The target is DNA polymerase III subunit chi from Alphaproteobacteria.

Target sequence: MTDISFYHLQRQSLNQALPKLLQKVLERGHRAVVITGNKEMMEELDQVLWSFDPASFLPHGSKGYKWADSQPVYISTEMENPNKADVLVLTDGCKMEDFDGFARVLEMFDGTDPEKVQAARERWTAYKSSGHTLTYWQQTEAGGWSQKAS

Starting binder: DDEDEAEAASLERQVEEAEKSGDPEEMKRVMEAIIEFILRMRKKGKELRAKGKELHQRLPKAYAEAEAQ

The predicted pose of the binder on its target:
């Protein structure tokens, strides 16, 4: 049984929205692993976390970086947990069937793409049937998050 | 404040010592201390996280150079 939150991206890209969510994860004393669908996405997010806000540096690492396992945020293209994260972030392009060992899962998807919305609805139904606790957040016109009833 | 400045100076000395020794286990412990310092400075909104960022970048470069020698 895992707490799974779906984030329906609307006004912002993943790279614009995820750093703010990761800030909140770290502020609460948690650690995160972020799974991207490909190496290009991983590298883009890595650069963004270095520079998205000069006052908001997020310590992070990825495969091949020295002491990446010590970082509070780890980015990977493979399902792994080398930094002992308790929060798992899944992005578009990921396939995930087993997230045992995580306290929370964040499912982030492009809500402007009807096929990705439909795929997210199918995952929602499957997770609900498996007894997970689900929350759905849709991005507002102002860039905030509104909880939706399912 | 004065305690946070003292911690930053202590971390910088620890980085220098680890660079000199080349001990990977000590470098890892110092990296973890740097990360905790950065997270505390973020929570306080202090500019000292810029010093933390500098040290966070410095230590892996020093390790890579030591390996290449």
């Amino acid at each position: 049984m895992t707490d799974i939150s779906f984030y329906h991206l609307q006004r912002q890209s993943l790279n614009q929205a995820l750093p703010k969510l990761l800030q909140k994860v770290l502020e609460r004393g948690h650690r995160a692993v972020v799974i991207t669908g490909n190496k290009e996405m991983m590298e883009e997010l890595d650069q963004v976390l270095w520079s998205f806000d000069p006052a908001s540096f997020l310590p992070h690492g990825s495969k091949g970086y020295k002491w990446a396992d010590s970082q509070p945020v780890y980015i990977s293209t493979e399902m792994e947990n080398p930094n002992k994260a308790d929060v798992l972030v899944l992005t578009d392009g990921c396939k995930m069937e087993d997230f045992d060992g995580f306290a929370r899962v964040l499912e982030m998807f492009d809500g402007t793409d009807p096929e990705k919305v439909q795929a997210a609805r199918e995952r929602w139904t499957a997770y609900k049937s498996s007894g997970h606790t689900l929350t759905y957040w849709q991005q507002t016109e102002a860039g905030g998050w509104s909880q939706k009833a399912s | 404040d004065d305690e946070d400045e003292a911690e930053a100076a202590s971390l910088e000395r620890q980085v220098e010592e680890a660079e000199k020794s080349g001990d990977p286990e000590e470098m890892k412990r110092v990296m973890e201390a740097i990360i905790e310092f950065i997270l505390r400075m973020r929570k306080k909104g202090k500019e000292l996280r810029a010093k933390g960022k500098e040290l966070h970048q410095r230590l892996p470069k020093a390790y890579a150079e030591a390996e290449a020698q």

All structures and binding changes described here were computed, and none was checked by measurement.

## Variant 1: positions 38 and 40

For isoleucine 38 to tryptophan plus arginine 40 to lysine, both in the binder's second helix, the model expected binding to fall against the starting design, the first reference. Trp38 kept isoleucine's contacts with target Phe57 and Pro59 and reached Leu26, but binder Arg42 and Arg49 each lost a hydrogen bond to the target backbone. Position 40 made no steady contact either way. Crowding by tryptophan is plausible, though it was not tested alone.

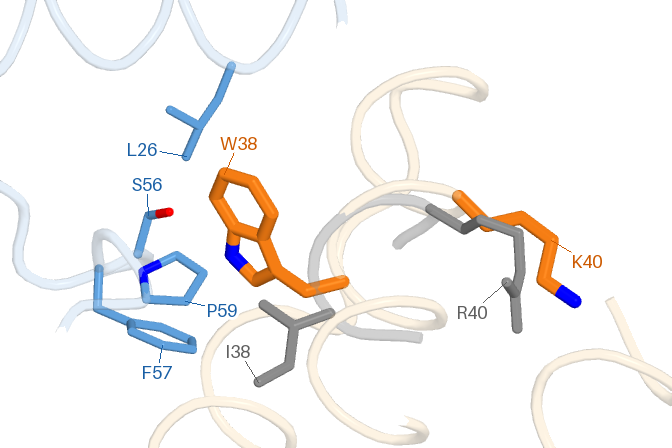
Isoleucine 38 to tryptophan and arginine 40 to lysine, with target Leu26, Phe57 and Pro59; old side chains are gray, new ones orange and target residues blue. Here and below, any dashes link polar atoms that lie close in one sampled model; the discussion ignores those that don't recur across predictions.

## Variant 2: positions 32 and 42

Changing glutamate 32 to aspartate and arginine 42 to glutamine was predicted to make the binder a looser partner. Glu32 had hydrogen bonded to target Ser70, and Arg42 to the backbone of target Ser56 and Phe57. Shorter side chains might miss those partners, but the model could not place this variant reliably.

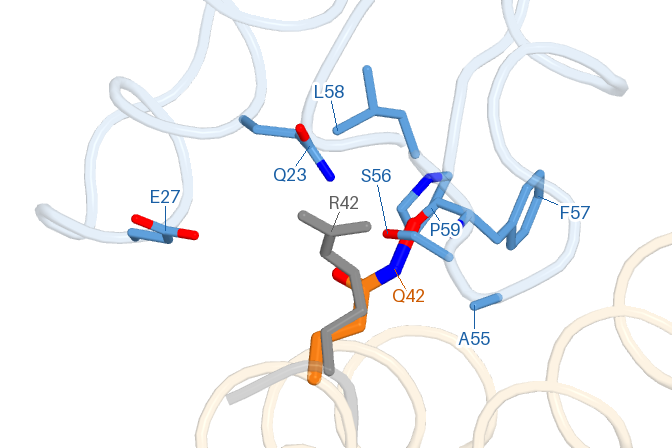
Arginine 42 to glutamine, with target Ser56 and Phe57.

## Variant 3: position 32

Carrying glutamate 32 to arginine, the binder was predicted to bind worse than the reference. No dependable bound structure emerged. Reversing the charge replaced a hydrogen bond acceptor with a donor, which may have suited target Ser70 less well.

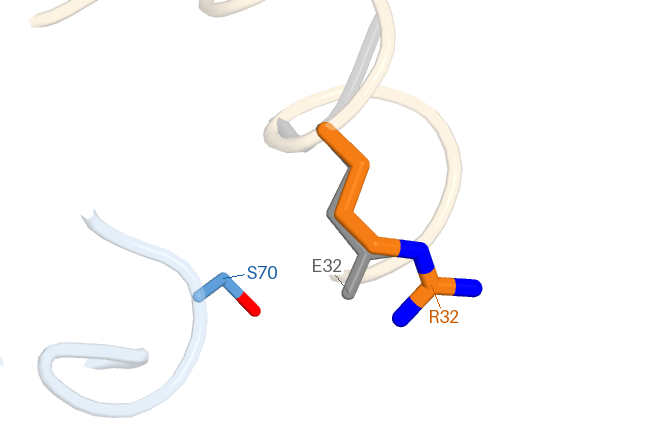
Glutamate 32 to arginine, with target Ser70.

## Variant 4: position 35

In the model, isoleucine 35 to asparagine left the binder far worse at binding. Ile35, in the second helix, had rested against target Ser70, Gln71 and Pro72. The new placement was uncertain, but burying a polar amide where a hydrocarbon had fitted would probably be costly.

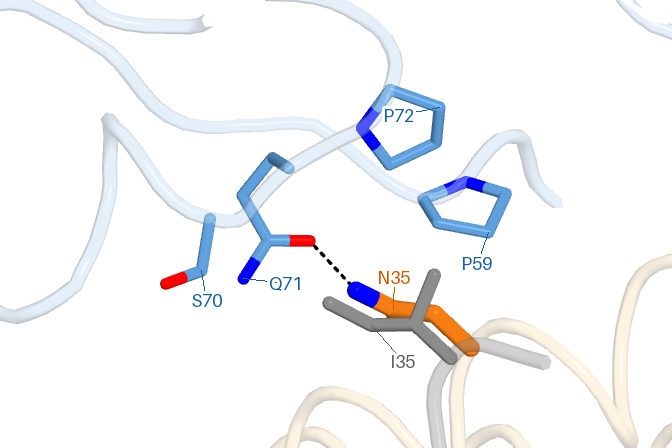
Isoleucine 35 to asparagine, with target Ser70, Gln71 and Pro72.

## Variant 5: position 38

With isoleucine 38 to phenylalanine, the modelled binder held the target less firmly. The ring kept target Phe57 but lost Pro59, while binder Ile35 and Lys53 also gave up contacts. Together with the tryptophan variant, this suggested that aromatic rings fit here less well than compact isoleucine.

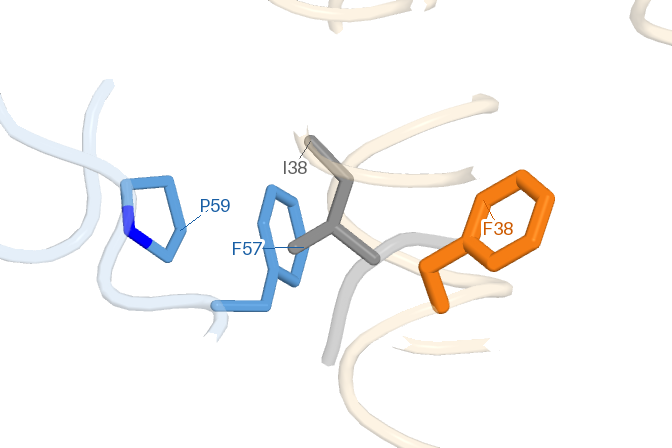
Isoleucine 38 to phenylalanine, with target Phe57 and Pro59.

## Variant 6: position 27

The predicted effect of methionine 27 to leucine was a reduction in binding. Both side chains lay against target Trp67 from the second helix, so the contacts did not explain the difference.

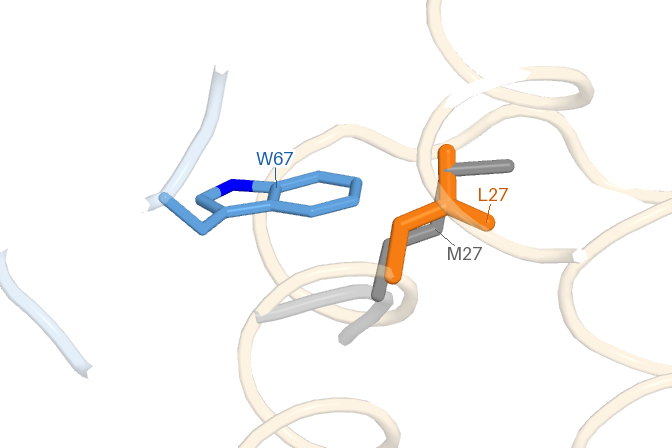
Methionine 27 to leucine, with target Trp67.

## Variant 7: positions 31 and 32

For methionine 31 to tryptophan plus glutamate 32 to aspartate, the model expected binding to fall sharply. The original pair had touched target Trp67 and Ser70, respectively, and the variant had no reliable placement. Added bulk at 31 or shorter reach at 32 could have been responsible.

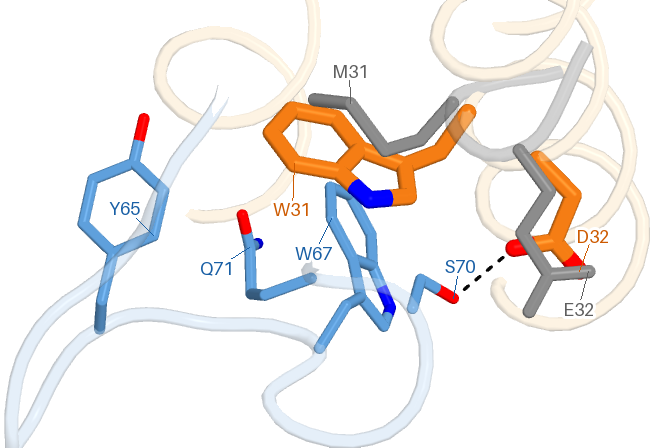
Methionine 31 to tryptophan and glutamate 32 to aspartate, with target Trp67 and Ser70.

## Variant 8: position 39

Changing leucine 39 to phenylalanine was predicted to make the binder a much looser partner. Leu39 had nestled against target Leu26 and Pro59. The larger, rigid ring may not have fitted this hydrophobic spot, although the resulting structure was too uncertain to show that.

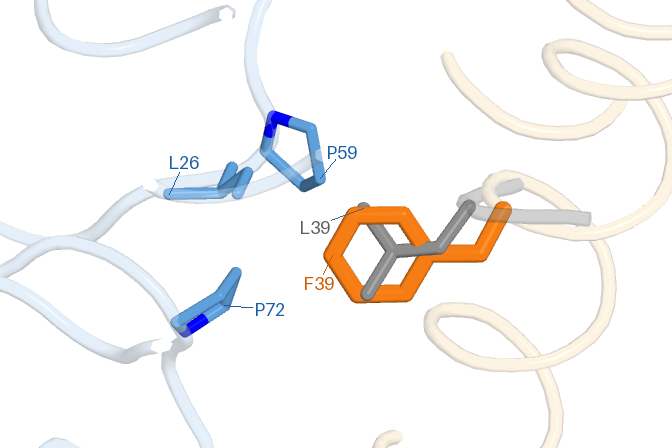
Leucine 39 to phenylalanine, with target Leu26 and Pro59.

## Variant 9: position 53

Carrying lysine 53 to tryptophan, the binder was expected to bind worse than the reference. From the third helix, Lys53 had lain against target Trp50 and Phe57 and hydrogen bonded to the Trp50 backbone. Tryptophan probably could not reproduce that flexible reach and polar tip, though its position was unresolved.

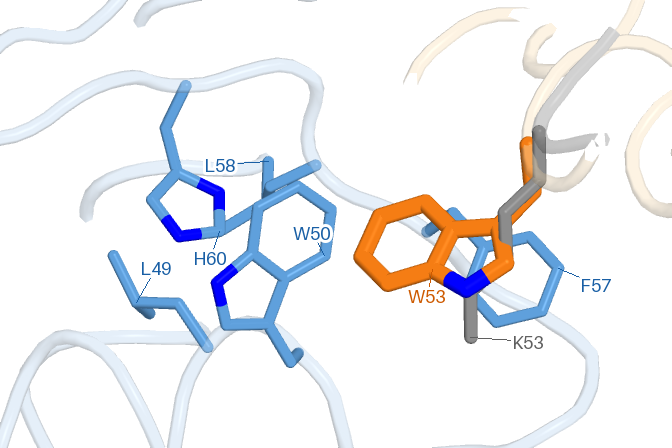
Lysine 53 to tryptophan, with target Trp50 and Phe57.

## Variant 10: position 31

In the model, methionine 31 to valine left the binder worse at binding. The complex could not be predicted with confidence. Valine is short and branches next to the backbone, so it may have failed to reach target Trp67 as methionine had.

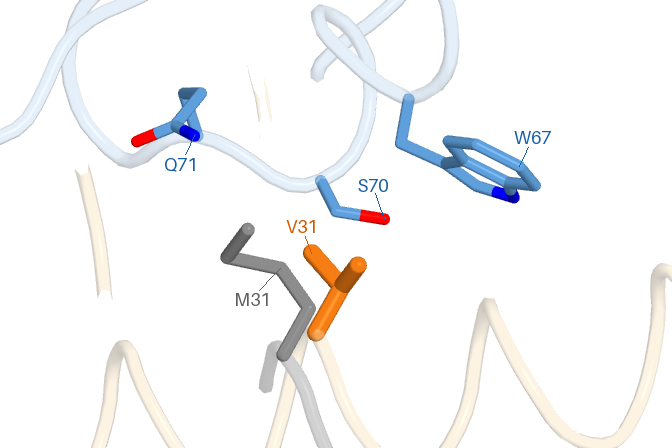
Methionine 31 to valine, with target Trp67.

## Variant 11: position 42

With arginine 42 to leucine, the modelled binder held the target more firmly. Arginine's hydrogen bonds to the backbone of target Ser56 and Phe57 disappeared, and leucine settled against Gln23 and Glu27 on a target helix. Binder Leu39 also lost touch with target Pro59. The new packing apparently outweighed these losses, perhaps because exposed hydrogen bonds must compete with water. This variant became the reference.

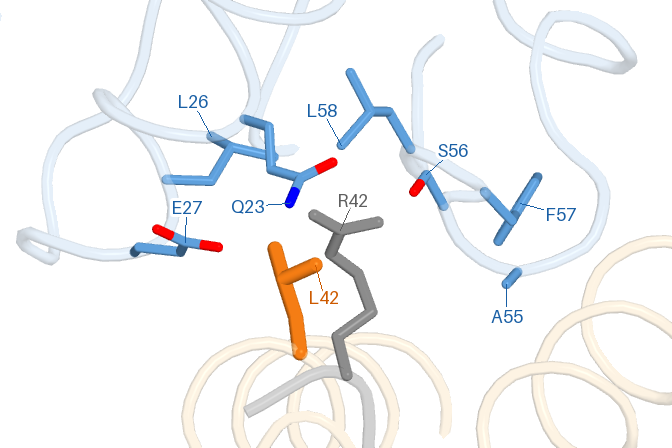
Arginine 42 to leucine, with target Gln23, Glu27, Ser56 and Phe57.

## Variant 12: position 49

The predicted effect of arginine 49 to glutamine, in the third helix, was about neutral. Arginine had bonded to the backbone of target Ala55, whereas glutamine bonded to Ser56 and the Phe57 backbone. This target loop seemed to accept either arrangement, and the reference stayed unchanged.

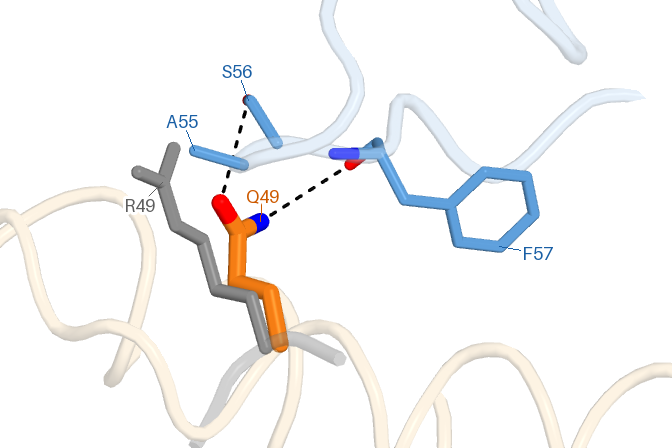
Arginine 49 to glutamine, with target Ala55, Ser56 and Phe57.

## Variant 13: position 31

For methionine 31 to leucine, the model expected binding to hold roughly steady. Leucine kept the contact with target Trp67, possibly because it reaches farther than valine. The reference retained methionine.

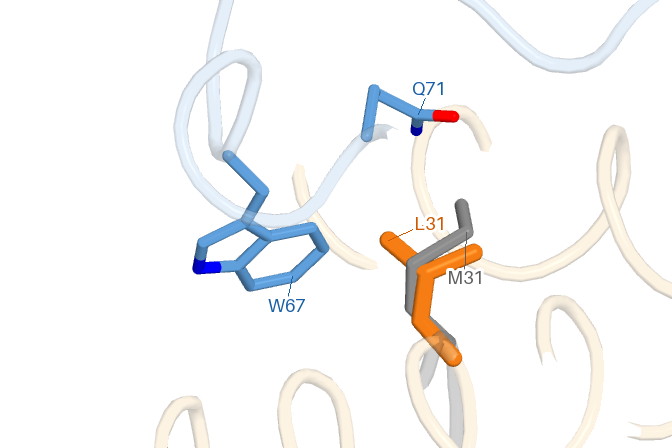
Methionine 31 to leucine, with target Trp67.

## Variant 14: positions 35 and 63

Changing isoleucine 35 to valine and tyrosine 63 to glutamine was predicted to make the binder a looser partner. Val35 kept target Pro72 and gained Pro59, but lost Ser70 and Gln71. In the third helix, Gln63 still touched target Lys66 and Trp67 but lacked tyrosine's hydrogen bond to Lys66. Either loss could have mattered, and a new salt bridge from binder Glu67 to target Lys66 apparently did not compensate.

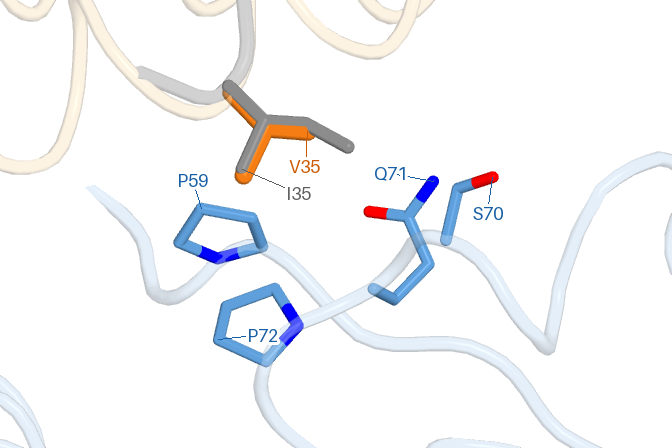
Isoleucine 35 to valine, with target Pro59, Ser70, Gln71 and Pro72.

## Variant 15: position 53

Carrying lysine 53 to phenylalanine, the binder was predicted to bind far worse than the reference. The ring still touched target Phe57 but could not hydrogen bond to the Trp50 backbone. As with tryptophan, an aromatic surface seemed a poor substitute for lysine's amino group.

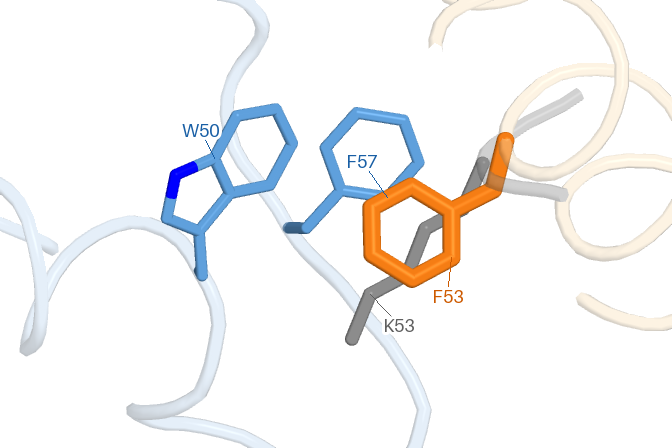
Lysine 53 to phenylalanine, with target Trp50 and Phe57.

## Variant 16: position 57

In the model, glutamine 57 to alanine left the binder about as good at binding as before. Alanine gave up glutamine's contact with target Trp50, suggesting that this contact contributed little. The change was not kept.

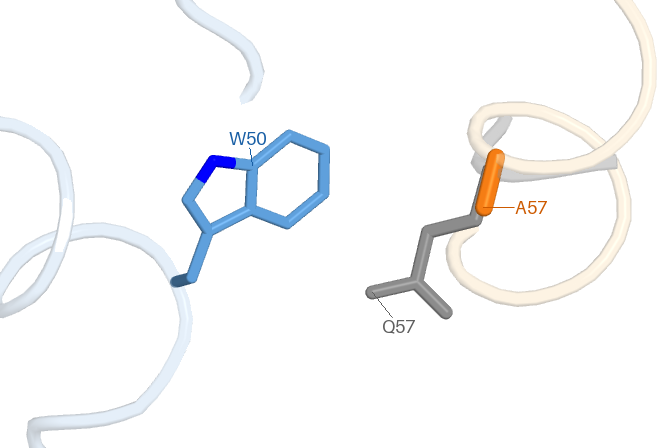
Glutamine 57 to alanine, with target Trp50.

## Variant 17: positions 31 and 42

With methionine 31 to isoleucine and leucine 42 to tyrosine, the modelled binder held the target far less firmly. Ile31 still touched target Trp67, and Tyr42 kept leucine's partners while adding target Leu26 and a hydrogen bond to the Phe57 backbone. However, the binder shifted on the target, and its Arg49 lost the bond to target Ala55. Tyrosine's bulk or isoleucine's branching may have disturbed the overall fit.

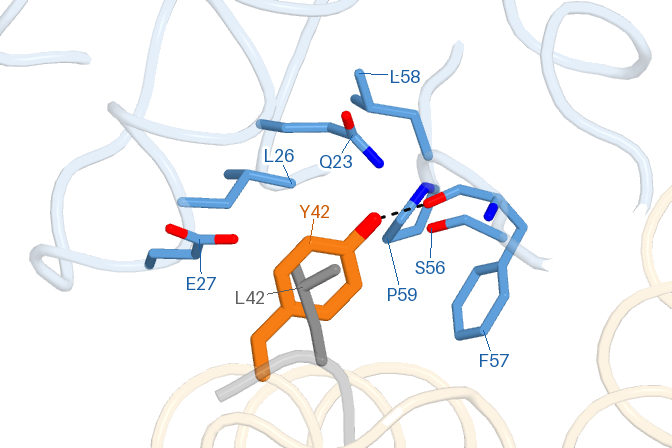
Leucine 42 to tyrosine, with target Gln23, Leu26, Glu27 and Phe57.

## Variant 18: position 56

The predicted effect of histidine 56 to tyrosine, in the third helix, was an improvement. Tyrosine kept histidine's contacts with target Trp50, Phe57 and Gln71, including the Gln71 hydrogen bond. It also reached target Pro59 and bonded to Tyr65 and the His60 backbone. The longer side chain probably filled this site better while placing its hydroxyl among polar partners. This variant, carrying Leu42 and Tyr56, became the reference.

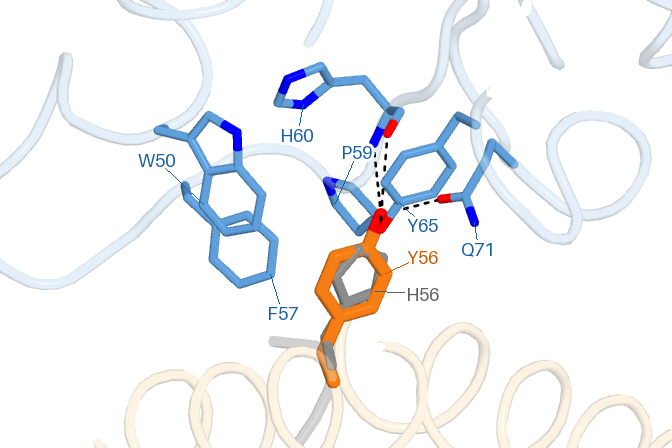
Histidine 56 to tyrosine, with target Trp50, Phe57, Pro59, His60, Tyr65 and Gln71.

## Variant 19: positions 49 and 60

For arginine 49 to valine plus proline 60 to leucine, the model expected binding to rise. Val49 traded a hydrogen bond to target Ser56 for packing against Ser56 and Phe57. Pro60 had touched only target Trp67, whereas Leu60 also reached Trp50 and Tyr65. Broader hydrophobic contact may have helped, as might removing a proline from the third helix, but neither change was tested alone. Both were kept.

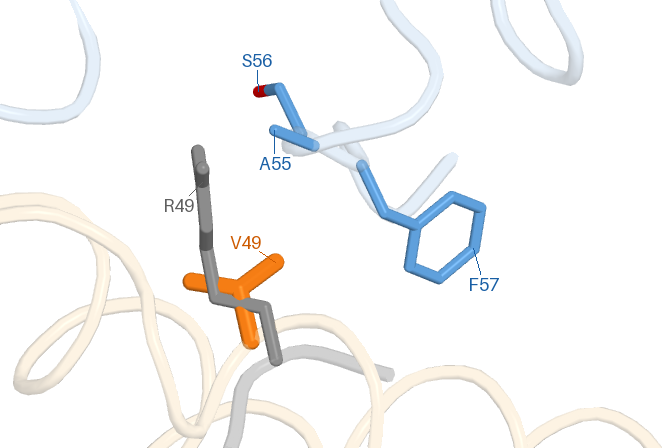
Arginine 49 to valine, with target Ala55, Ser56 and Phe57.

## What the predictions favored

The best design was variant 19, which combined Leu42, Val49, Tyr56 and Leu60. It had a confidently modelled interface and was predicted to bind far better than the start.

Final binder: DDEDEAEAASLERQVEEAEKSGDPEEMKRVMEAIIEFILRMLKKGKELVAKGKELYQRLLKAYAEAEAQ

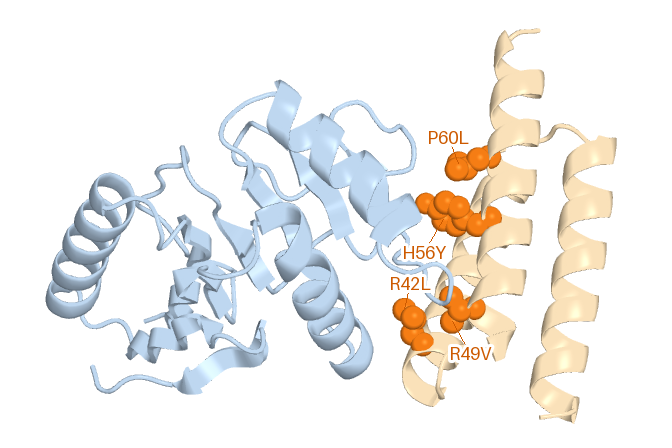
The whole final complex, with the target pale blue, the binder pale orange and side chains that differ from the start as orange spheres.

On the binder's second helix, the predictions favored nonaromatic hydrophobic side chains: Met27 and methionine or leucine at 31 against target Trp67, Ile35 by target Pro72, Ile38 on target Phe57 and Pro59, Leu39 on target Leu26, and Leu42 by target Gln23. Glutamate was preferred at 32, beside target Ser70.

On the third helix, they favored Lys53 and Tyr56, which both packed against target Trp50 and Phe57 while hydrogen bonding to the target backbone. Val49 and Leu60 were favored as a pair, Tyr63 remained against target Trp67, and position 57 tolerated alanine.

The predictions argued against aromatic rings at binder positions 38, 39 and 53, leucine at 27, valine at 31, arginine at 32 and asparagine at 35. Rings at 31 and 42 were also suspect, though tried only alongside other changes.